# Side-chain replacements in an antibody Fv designed against a BrnT family toxin

The target is a bacterial toxin of the BrnT family, or possibly one domain of it.

Target sequence: MQLAWDPKKAAYNLRKHGVSFKEAATVFGDPFTVTFGDPDHSTEENRYLTIGRSENQSMLIVVHADRGEEVRIISARRATPRERRFYEEKEQT

Starting Fv: VH: EVQLLESGGGLVQPGGSLRLSCAASGFTLSSYAMSWVRQAPGKGLEWVSSITNSGDRTYYADSVKGRFTISRDNSKNTLYLQMNSLRAEDTAVYYCARGYFSKETGSYSLDVWGQGTTVTVSS VL: QAVLTQPASLSASPGASASLTCTLRSGISVEYYPIYWYQQKPGSPPQYLLRYFSDSNKQQGSGVPSRFSGSKDASANAGILLISGLQSEDEADYYCMIYYLGSSVFGGGTKLTVL

Here is the predicted structure of the unmutated complex.
């Protein structure tokens, strides 16, 4: 499986959320990510939300689309305190 | 001294079942994620399954999904692997390993390993 | 195609250095994954050696000599385990591993022979 993204979307995400897609990509190396399907996505690709810990120990929400062997990062942001607590309870309780 | 000791291996026929145990001593199992890793004779390491410290999430290799179940009994300080519908390709030494999480680095190293228990699936 | 590829064997002389590679499949960038390394001597379970993510994010296993170190070669898309000052007891099998999409993935292992 291959990680990819649109450089223009990456630049926009960095301006909007302060999160680079390079850092977001490191979330996929977290052994304890939690991934949710996005049933409300438009019909041509499966979209998912993955919560996990980045290289810099930031808890991120990464929106991605999976197409065969490709995972394409669409957006990334820092988790809210509620989202972070959800992940941390699963990791350390 | 921190130790892990696997047991429950043996000879079993294809289609049979076996339950492996991993007893922890010198540390509290409930503080750690745990994994099973196997090694077929003369082959490399293959990850089988992992479980979070609370047991609320489990992870399986595609080769064992639907056949194997990882579980833990924190009151007995023991990890389990229930193996059903066993196949010849499941023949291996099965190791349990402790996952150590470092908040500083975000690492999950397998820092303590047991000696392994041998499972042989043969007619 | 395997997610991680290691050469099957490598030989080096006592006192020399050995550089063991762990190449990620095309489309999986080594830049984004911490590389974990394990040593296994014959008849023994594996032992954790070290993890390398970056120079600012790395971890040596407990009791592992500093002559073992990790790095990455981005142009080769590979993690590297460097063993300097080779000793006869370094003769072992070496496995790299990554966490990848909720799975733990091992390389096939490299048998290091110290001549």
């Amino acid at each position: 499986m291959q990680l990819a993204w649109d450089p223009k979307k990456a630049a926009y995400n960095l301006r909007k959320h302060g999160v680079s897609f390079k850092e977001a990509a490191t979330v996929f190396g977290d052994p304890f990510t939690v991934t949710f399907g996005d049933p409300d996505h438009s019909t041509e690709e499966n979209r998912y939300l993955t919560i996990g810990r980045s290289e810099n120990q930031s808890m991120l929400i990464v929106v991605h689309a999976d197409r065969g062997e490709e995972v394409r990062i669409i957006s990334a942001r820092r988790a809210t305190p509620r989202e972070r607590r959800f992940y941390e309870e699963k990791e350390q309780t | 001294e921190v130790q892990l000791l696997e047991s429950g291996g043996g000879l079993v026929q294809p289609g049979g079942s076996l339950r492996l145990s991993c007893a922890a001593s010198g540390f509290t199992l409930s503080s750690y994620a745990m994994s099973w890793v196997r090694q077929a004779p003369g082959k490399g390491l293959e990850w089988v399954s992992s479980i979070t410290n609370s047991g609320d999430r489990t992870y399986y290799a595609d080769s064992v999904k639907g056949r194997f179940t990882i579980s833990r009994d924190n009151s007995k300080n023991t990890l389990y692997l229930q193996m059903n519908s066993l196949r010849a390709e499941d023949t291996a030494v099965y190791y349990c390993a402790r996952g150590y999480f470092s908040k500083e680095t975000g690492s999950y190293s397998l820092d303590v390993w047991g000696q392994g228990t041998t499972v042989t699936v043969s007619s | 195609q395997a997610v991680l590829t290691q050469p099957a064997s490598l030989s080096a002389s006592p006192g020399a250095s050995a550089s063991l590679t762990c190449t990620l499949r095309s489309g999986i960038s080594v830049e984004y994954y911490p590389i974990y390394w394990y040593q296994q001597k014959p008849g023994s379970p594996p032992q954790y050696l070290l993890r390398y993510f970056s120079d600012s994010n790395k971890q040596q296993g407990s009791g592992v000599p500093s002559r073992f170190s990790g790095s990455k070669d981005a142009s080769a898309n590979a993690g590297i385990l460097l063993i300097s000052g080779l000793q006869s007891e370094d003769e072992a099998d070496y496995y790299c591993m990554i966490y990848y999409l909720g799975s733990s993935v091992f390389g096939g292992g490299t048998k290091l022979t110290v001549l």

The site spans the target's N-terminal residues, the helix and loop running from Lys22 to Thr33, several strand and loop residues, and the C-terminal end. Numbering is sequential along each chain rather than by an antibody scheme, and binder residues are labelled VH or VL. All structures and binding effects here come from calculation, not experiment.

Each mutant is compared with the working design, the best sequence up to that point.

## VL Leu101Arg

VL Leu101 lies in CDR-L3. The starting Fv cannot be placed reliably on the target, so the leucine has no assignable contacts.

The arginine mutant outperforms the start in silico and becomes the working design. VL Arg101 forms a main-chain hydrogen bond with target Phe28, rests against Phe28 and Val71, and makes a salt bridge to Asp66. Arginine probably suits this spot because its long stem covers nonpolar surface while its charged tip reaches the carboxylate.

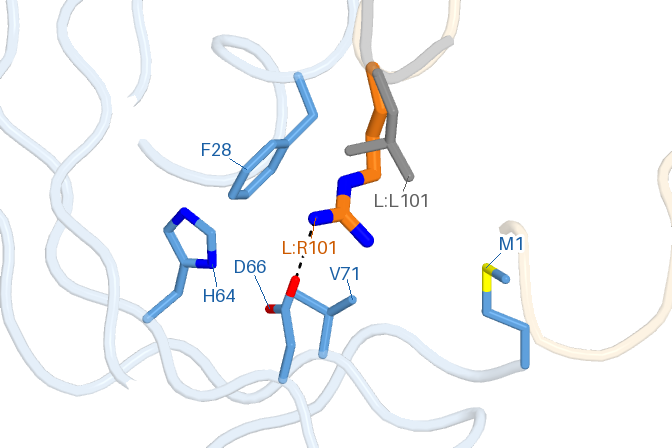
VL Leu101Arg, with the old side chain in gray, the new one in orange, and target Met1, Phe28, His64, Asp66 and Val71 in blue. Each close-up shows one of several predicted models, with close polar atoms joined by dashes; the text counts only contacts that most of the models share.

## VL Gly27Asp

In CDR-L1, VL Gly27 shares a backbone hydrogen bond with target Leu3. Aspartate is predicted to be neutral, and glycine stays.

The new residue bonds to the backbone of target Met1 and Gln2 and lies against Gln2, but its charge sits near target Glu69. Nearby, VL Tyr32 trades target Lys22 for Leu3, and VL Tyr33 loses Phe28. Gains and losses may roughly cancel.

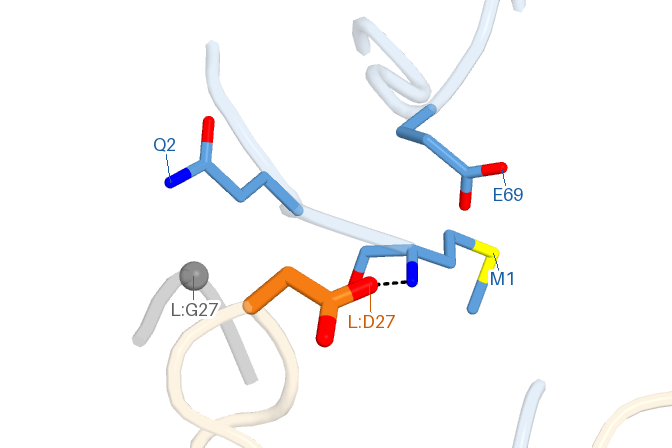
VL Gly27Asp beside target Met1, Gln2 and Glu69.

## VH Arg57Leu

VH Arg57, in CDR-H2, hydrogen-bonds to the backbone of target Phe32 and Lys90 and lies along Val34 and Lys90. Leucine is strongly disfavored by the calculation, so arginine is kept.

The mutant has no dependable binding pose. A leucine side chain is shorter and cannot donate hydrogen bonds, which suggests that arginine's links to the target backbone help anchor this loop.

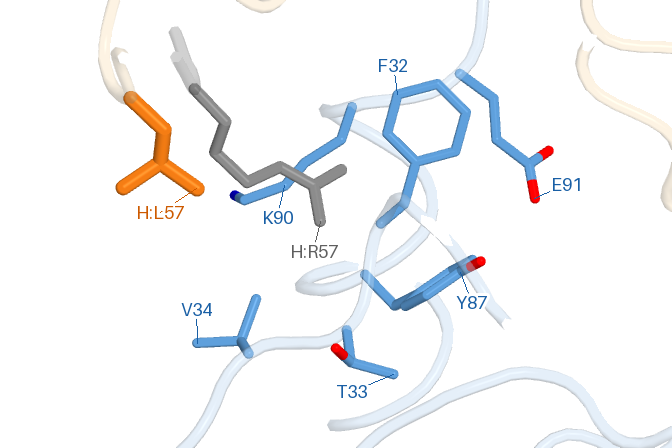
VH Arg57Leu with target Phe32, Val34, Tyr87 and Lys90.

## VH Tyr59Met

Also in CDR-H2, VH Tyr59 leans on target Phe32 and hydrogen-bonds to the backbone of Thr33. The predicted effect of methionine is negative, and the replacement is dropped.

The modelled placement of the Fv becomes uncertain. Methionine is hydrophobic but offers neither a ring nor a hydroxyl, and either absence could matter.

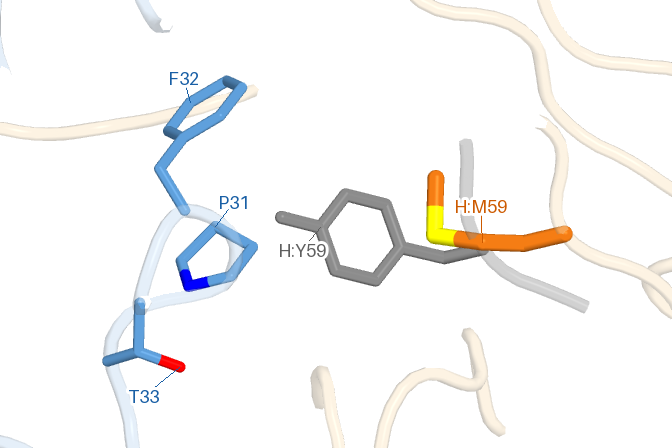
VH Tyr59Met next to target Pro31, Phe32 and Thr33.

## VL Tyr33Phe

VL Tyr33 of CDR-L1 sits against the target helix at Phe28 and Gly29. Phenylalanine, which differs only in lacking the hydroxyl, is far superior by the score and enters the working design.

The ring now contacts target Leu3 and Gly29, while VL Tyr100 gains contact with Phe28. A likely explanation is that this nonpolar patch accommodates a hydroxyl poorly, since burying a polar group without a partner costs energy.

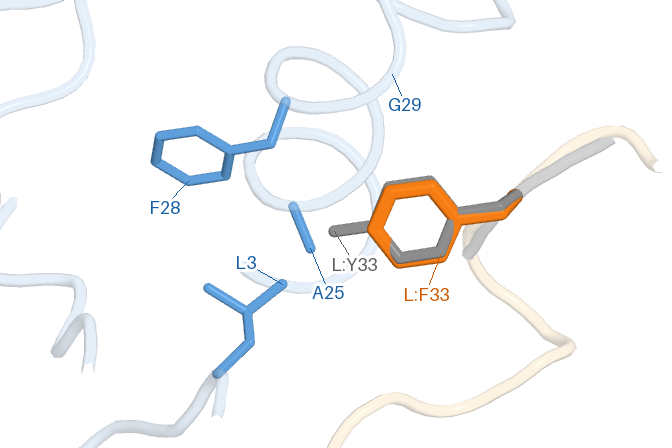
VL Tyr33Phe among target Leu3, Ala25, Phe28 and Gly29.

## VL Tyr99Asn

In CDR-L3, VL Tyr99 covers target Gly29 and Pro31. The asparagine mutant underperforms in silico and is set aside.

Asparagine keeps the contact with Pro31 but not Gly29, and VL Arg101 no longer touches target Val71. The small polar side chain probably covers less of the surface where the helix gives way to the loop.

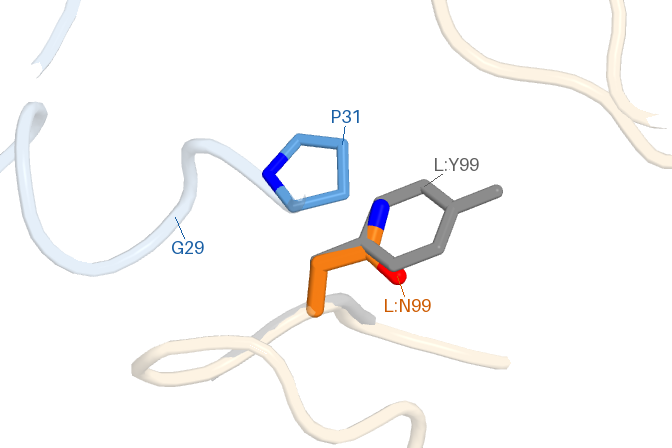
VL Tyr99Asn with target Gly29 and Pro31.

## VL Tyr99Val

Valine replaces the same VL Tyr99, which still lies over target Gly29 and Pro31. This replacement is predicted to be strongly deleterious, and tyrosine remains.

No reliable complex emerges. Because valine fares worse than polar asparagine, hydrophobicity alone seems insufficient here. Shape may matter more: valine branches close to the backbone and has no flat face.

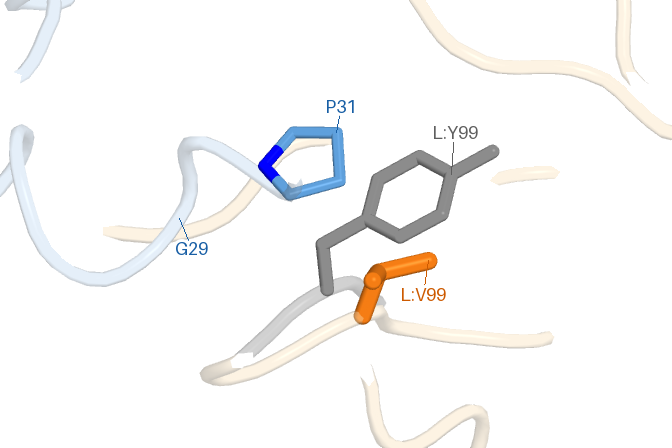
VL Tyr99Val facing target Gly29 and Pro31.

## VL Gly102Arg

VL Gly102, in CDR-L3, only grazes target Asp30, Pro31 and Thr33. With arginine here, the mutant is far inferior by the score and is not carried forward.

The Fv loses its well-defined pose. Although target Asp30 offers an opposite charge, there may be no room for a large side chain, or the loop may need glycine's conformational freedom.

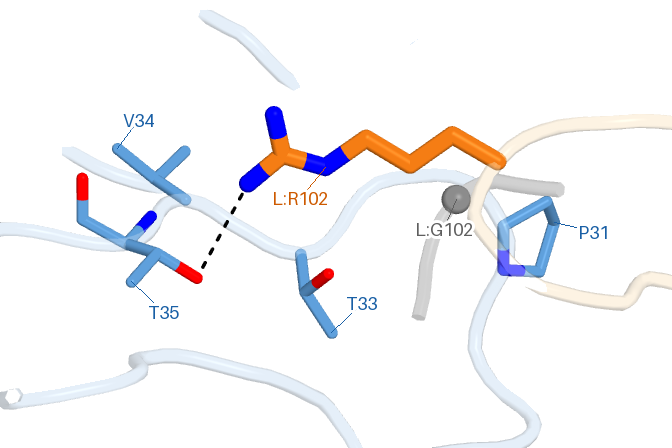
VL Gly102Arg near target Pro31, Thr33, Val34 and Thr35.

## VH Tyr59Ile

In the current working design, VH Tyr59 rests on target Phe32 and hydrogen-bonds to the backbone of Phe32 and Thr33. The calculation heavily disfavors isoleucine, so tyrosine is retained.

As with methionine, the pose is too uncertain to read. Neither nonpolar substitute matches tyrosine, which points to a need for its ring, its hydroxyl or both.

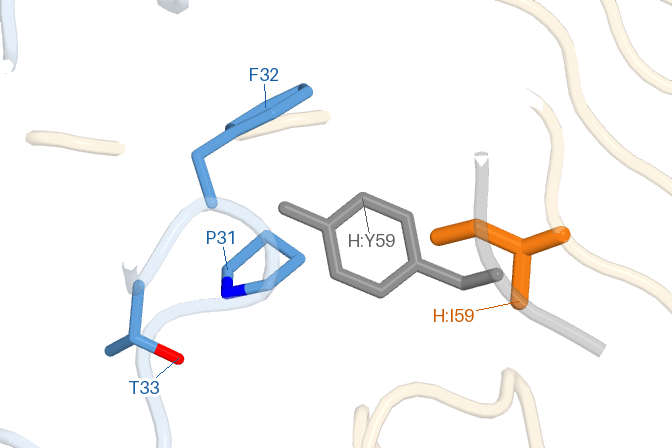
VH Tyr59Ile alongside target Pro31, Phe32 and Thr33.

## VL Gly27Lys

Lysine brings a positive charge to the position of VL Gly27, whose backbone pairs with target Leu3. The mutant performs about equally in silico, leaving the working design unchanged.

Lysine pairs its backbone with target Met1 and touches Gln2, while the salt bridge from VL Glu31 to target Lys22 disappears. Both charges are tolerated at this position, perhaps because its hydrogen bonding can run through the main chain.

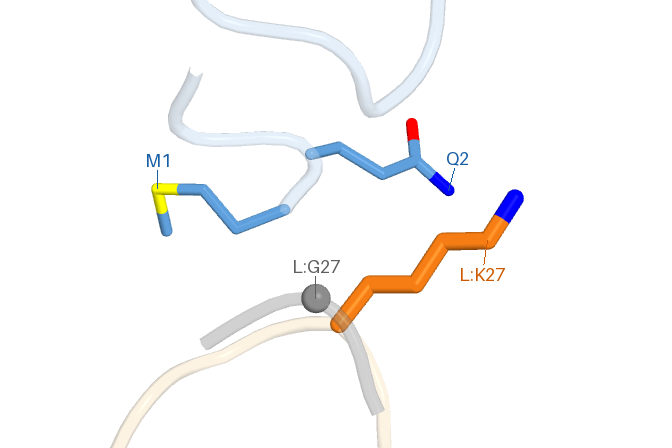
VL Gly27Lys with target Met1 and Gln2.

## VL Phe33Met

VL Phe33 contacts target Leu3 and Gly29. Its replacement by methionine is predicted to be deleterious, and phenylalanine stays.

Methionine makes only glancing contact with Gly29. CDR-L1 also loses the backbone bond from VL Gly27 to target Leu3 and the salt bridge from VL Glu31 to target Lys22. A rigid, nonpolar ring appears to fill this space and brace the loop better than a flexible chain does.

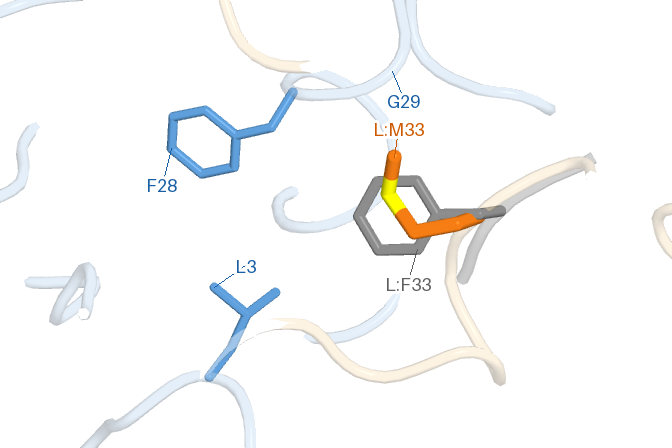
VL Phe33Met beside target Leu3, Phe28 and Gly29.

## VH Gly99Leu

VH Gly99, at the base of CDR-H3, has no consistent contact with the target. Leucine is favored by the calculation and joins the working design.

Its side chain reaches target Phe32, and its backbone hydrogen-bonds to Gln92. Elsewhere, VL Arg25 gains contact with target Met1, and VH Phe101 loses contact with target Arg53. Leucine probably fills vacant space beside Phe32, burying more of that ring.

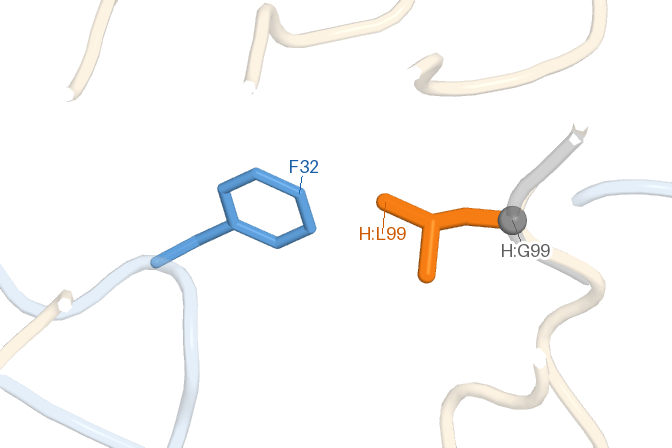
VH Gly99Leu and target Phe32.

## VL Arg101Lys

VL Arg101 pairs its backbone with target Phe28, contacts Phe28 and Val71, and forms a salt bridge with Asp66. The predicted effect of lysine is negative, so arginine remains.

Lysine reproduces all these interactions, so the local contacts do not explain the result. Farther away, VL Val3 and VL Arg25 lose target Met1, and VL Arg25 loses its salt bridge to Glu69, although VH Phe101 regains target Arg53. Arginine's broad guanidinium group may help position VL in a way that charge alone cannot.

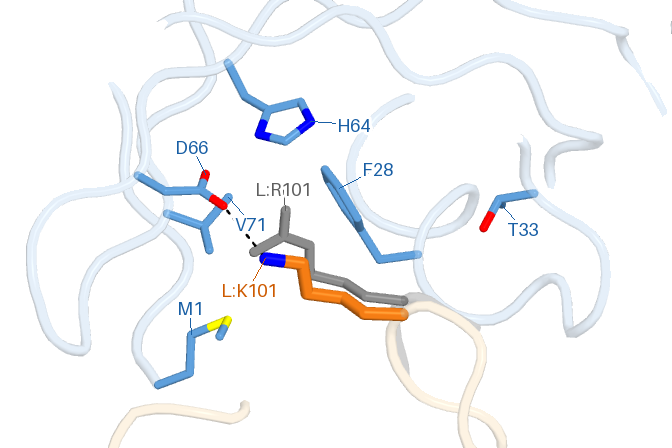
VL Arg101Lys with target Met1, Phe28, Asp66 and Val71.

## VH Asp56Leu

VH Asp56 lies in CDR-H2 and makes no lasting contact with the target. Leucine is neither favored nor disfavored by the calculation and is not adopted.

It just brushes target Glu89, while VH Leu99 loses its bond to target Gln92, and VL Val3 and VL Arg25 lose Met1. The position is probably too peripheral for a hydrophobic side chain to bury much surface.

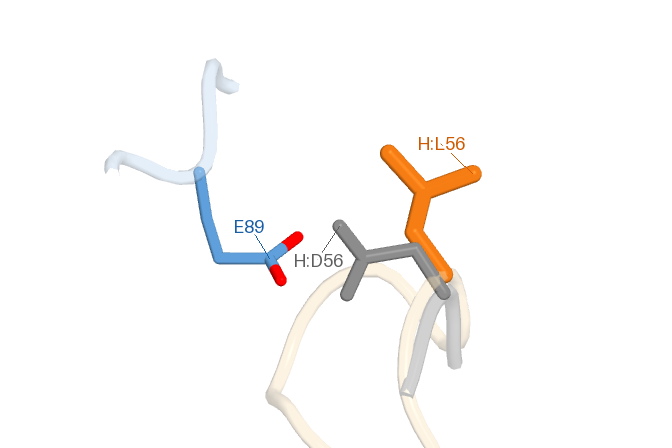
VH Asp56Leu near target Glu89.

## VH Lys103Gly

In CDR-H3, VH Lys103 hydrogen-bonds through its backbone to target Gln57. The glycine mutant is inferior by the score, and lysine is kept.

The bond survives, and the only contact lost is between VL Val3 and target Met1. That loss also occurs in the neutral VH Asp56Leu mutant, so the contacts explain little. Glycine might make the loop too flexible.

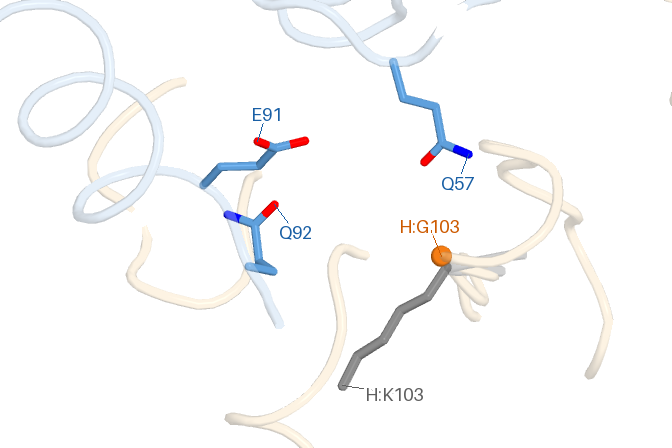
VH Lys103Gly with target Gln57, Glu91 and Gln92.

## VL Tyr99Val in the VH Leu99 background

VL Tyr99, lying on target Gly29 and Pro31, is changed to valine in a working design that now includes VH Leu99. The mutant underperforms by a wide margin in silico and is discarded.

This time a pose is available, and valine touches both Gly29 and Pro31. VH Tyr59 loses its bond to the target Phe32 backbone, while VL Ile28 gains contact with target Gln2 and VL Asn57 bonds to the backbone of target Glu55. These shifts hardly account for so large a drop. Valine may touch the same residues without matching the fit of a broad ring.

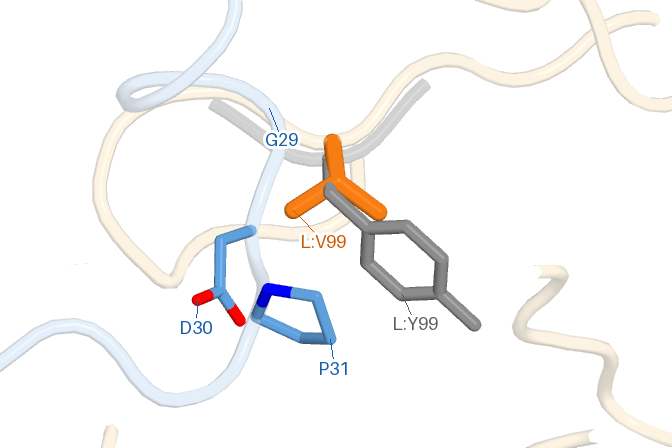
VL Tyr99Val beside target Gly29, Asp30 and Pro31.

## VH Gly106Asn

VH Gly106, in CDR-H3, makes faint contact with target Gln57. Asparagine is predicted to be neutral, so the working design keeps glycine.

The new side chain lies against target Arg53 and Gln57, but the backbone bonds from VH Leu99 to target Gln92 and from VH Lys103 to target Gln57 are lost. The loop seems to exchange one set of interactions for another of similar value.

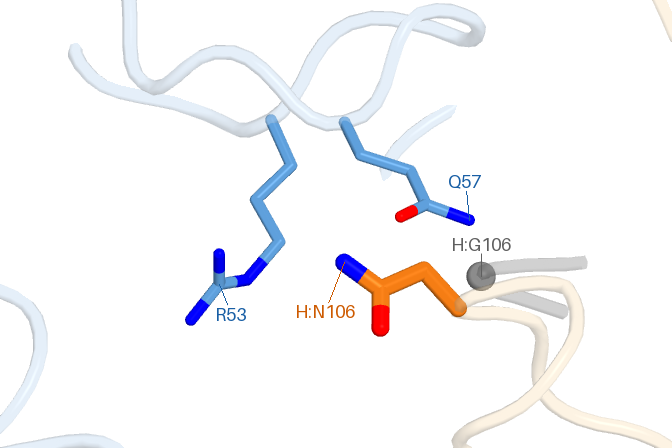
VH Gly106Asn with target Arg53 and Gln57.

## The resulting design and the target's preferences

The best design overall combines VL Leu101Arg, VL Tyr33Phe and VH Gly99Leu. It far outperforms the start in silico, and its interface is predicted with confidence.

Final Fv: VH: EVQLLESGGGLVQPGGSLRLSCAASGFTLSSYAMSWVRQAPGKGLEWVSSITNSGDRTYYADSVKGRFTISRDNSKNTLYLQMNSLRAEDTAVYYCARLYFSKETGSYSLDVWGQGTTVTVSS VL: QAVLTQPASLSASPGASASLTCTLRSGISVEYFPIYWYQQKPGSPPQYLLRYFSDSNKQQGSGVPSRFSGSKDASANAGILLISGLQSEDEADYYCMIYYRGSSVFGGGTKLTVL

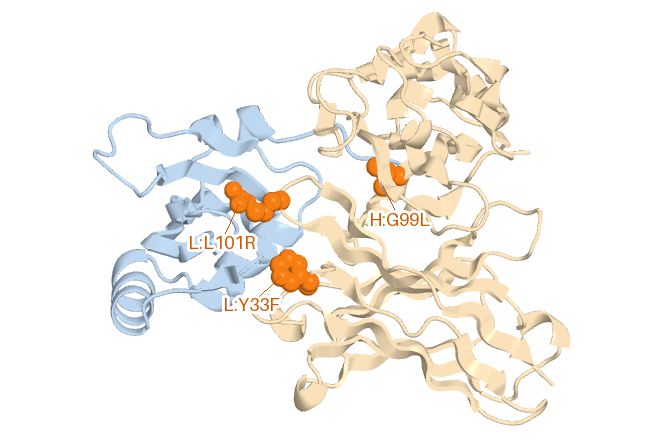
The whole final complex, with the target in pale blue, the Fv in pale orange, and side chains that differ from the start as orange spheres.

The predictions favor a binder that surrounds the target segment from Phe28 to Thr33. On the VL side, they prefer arginine at 101, where it meets target Phe28, Val71 and Asp66. They also prefer phenylalanine at VL 33, against the nonpolar patch of target Leu3, Phe28 and Gly29, and tyrosine at VL 99, over Gly29 and Pro31. On the VH side, they favor arginine at 57 and tyrosine at 59, both of which hydrogen-bond to the target backbone, with leucine at 99 adding hydrophobic contact to target Phe32.

The calculations argue against aliphatic substitutes for VH Arg57, VH Tyr59 and VL Tyr99, and against asparagine at VL 99. They also disfavor a hydroxyl or a flexible chain at VL 33, leucine or lysine at VL 101, a bulky arginine in place of VL Gly102, and glycine at VH 103. VL 27, VH 56 and VH 106 accept the replacements tried without predicted gain, so a new contact at the rim is not by itself a reason to expect tighter binding.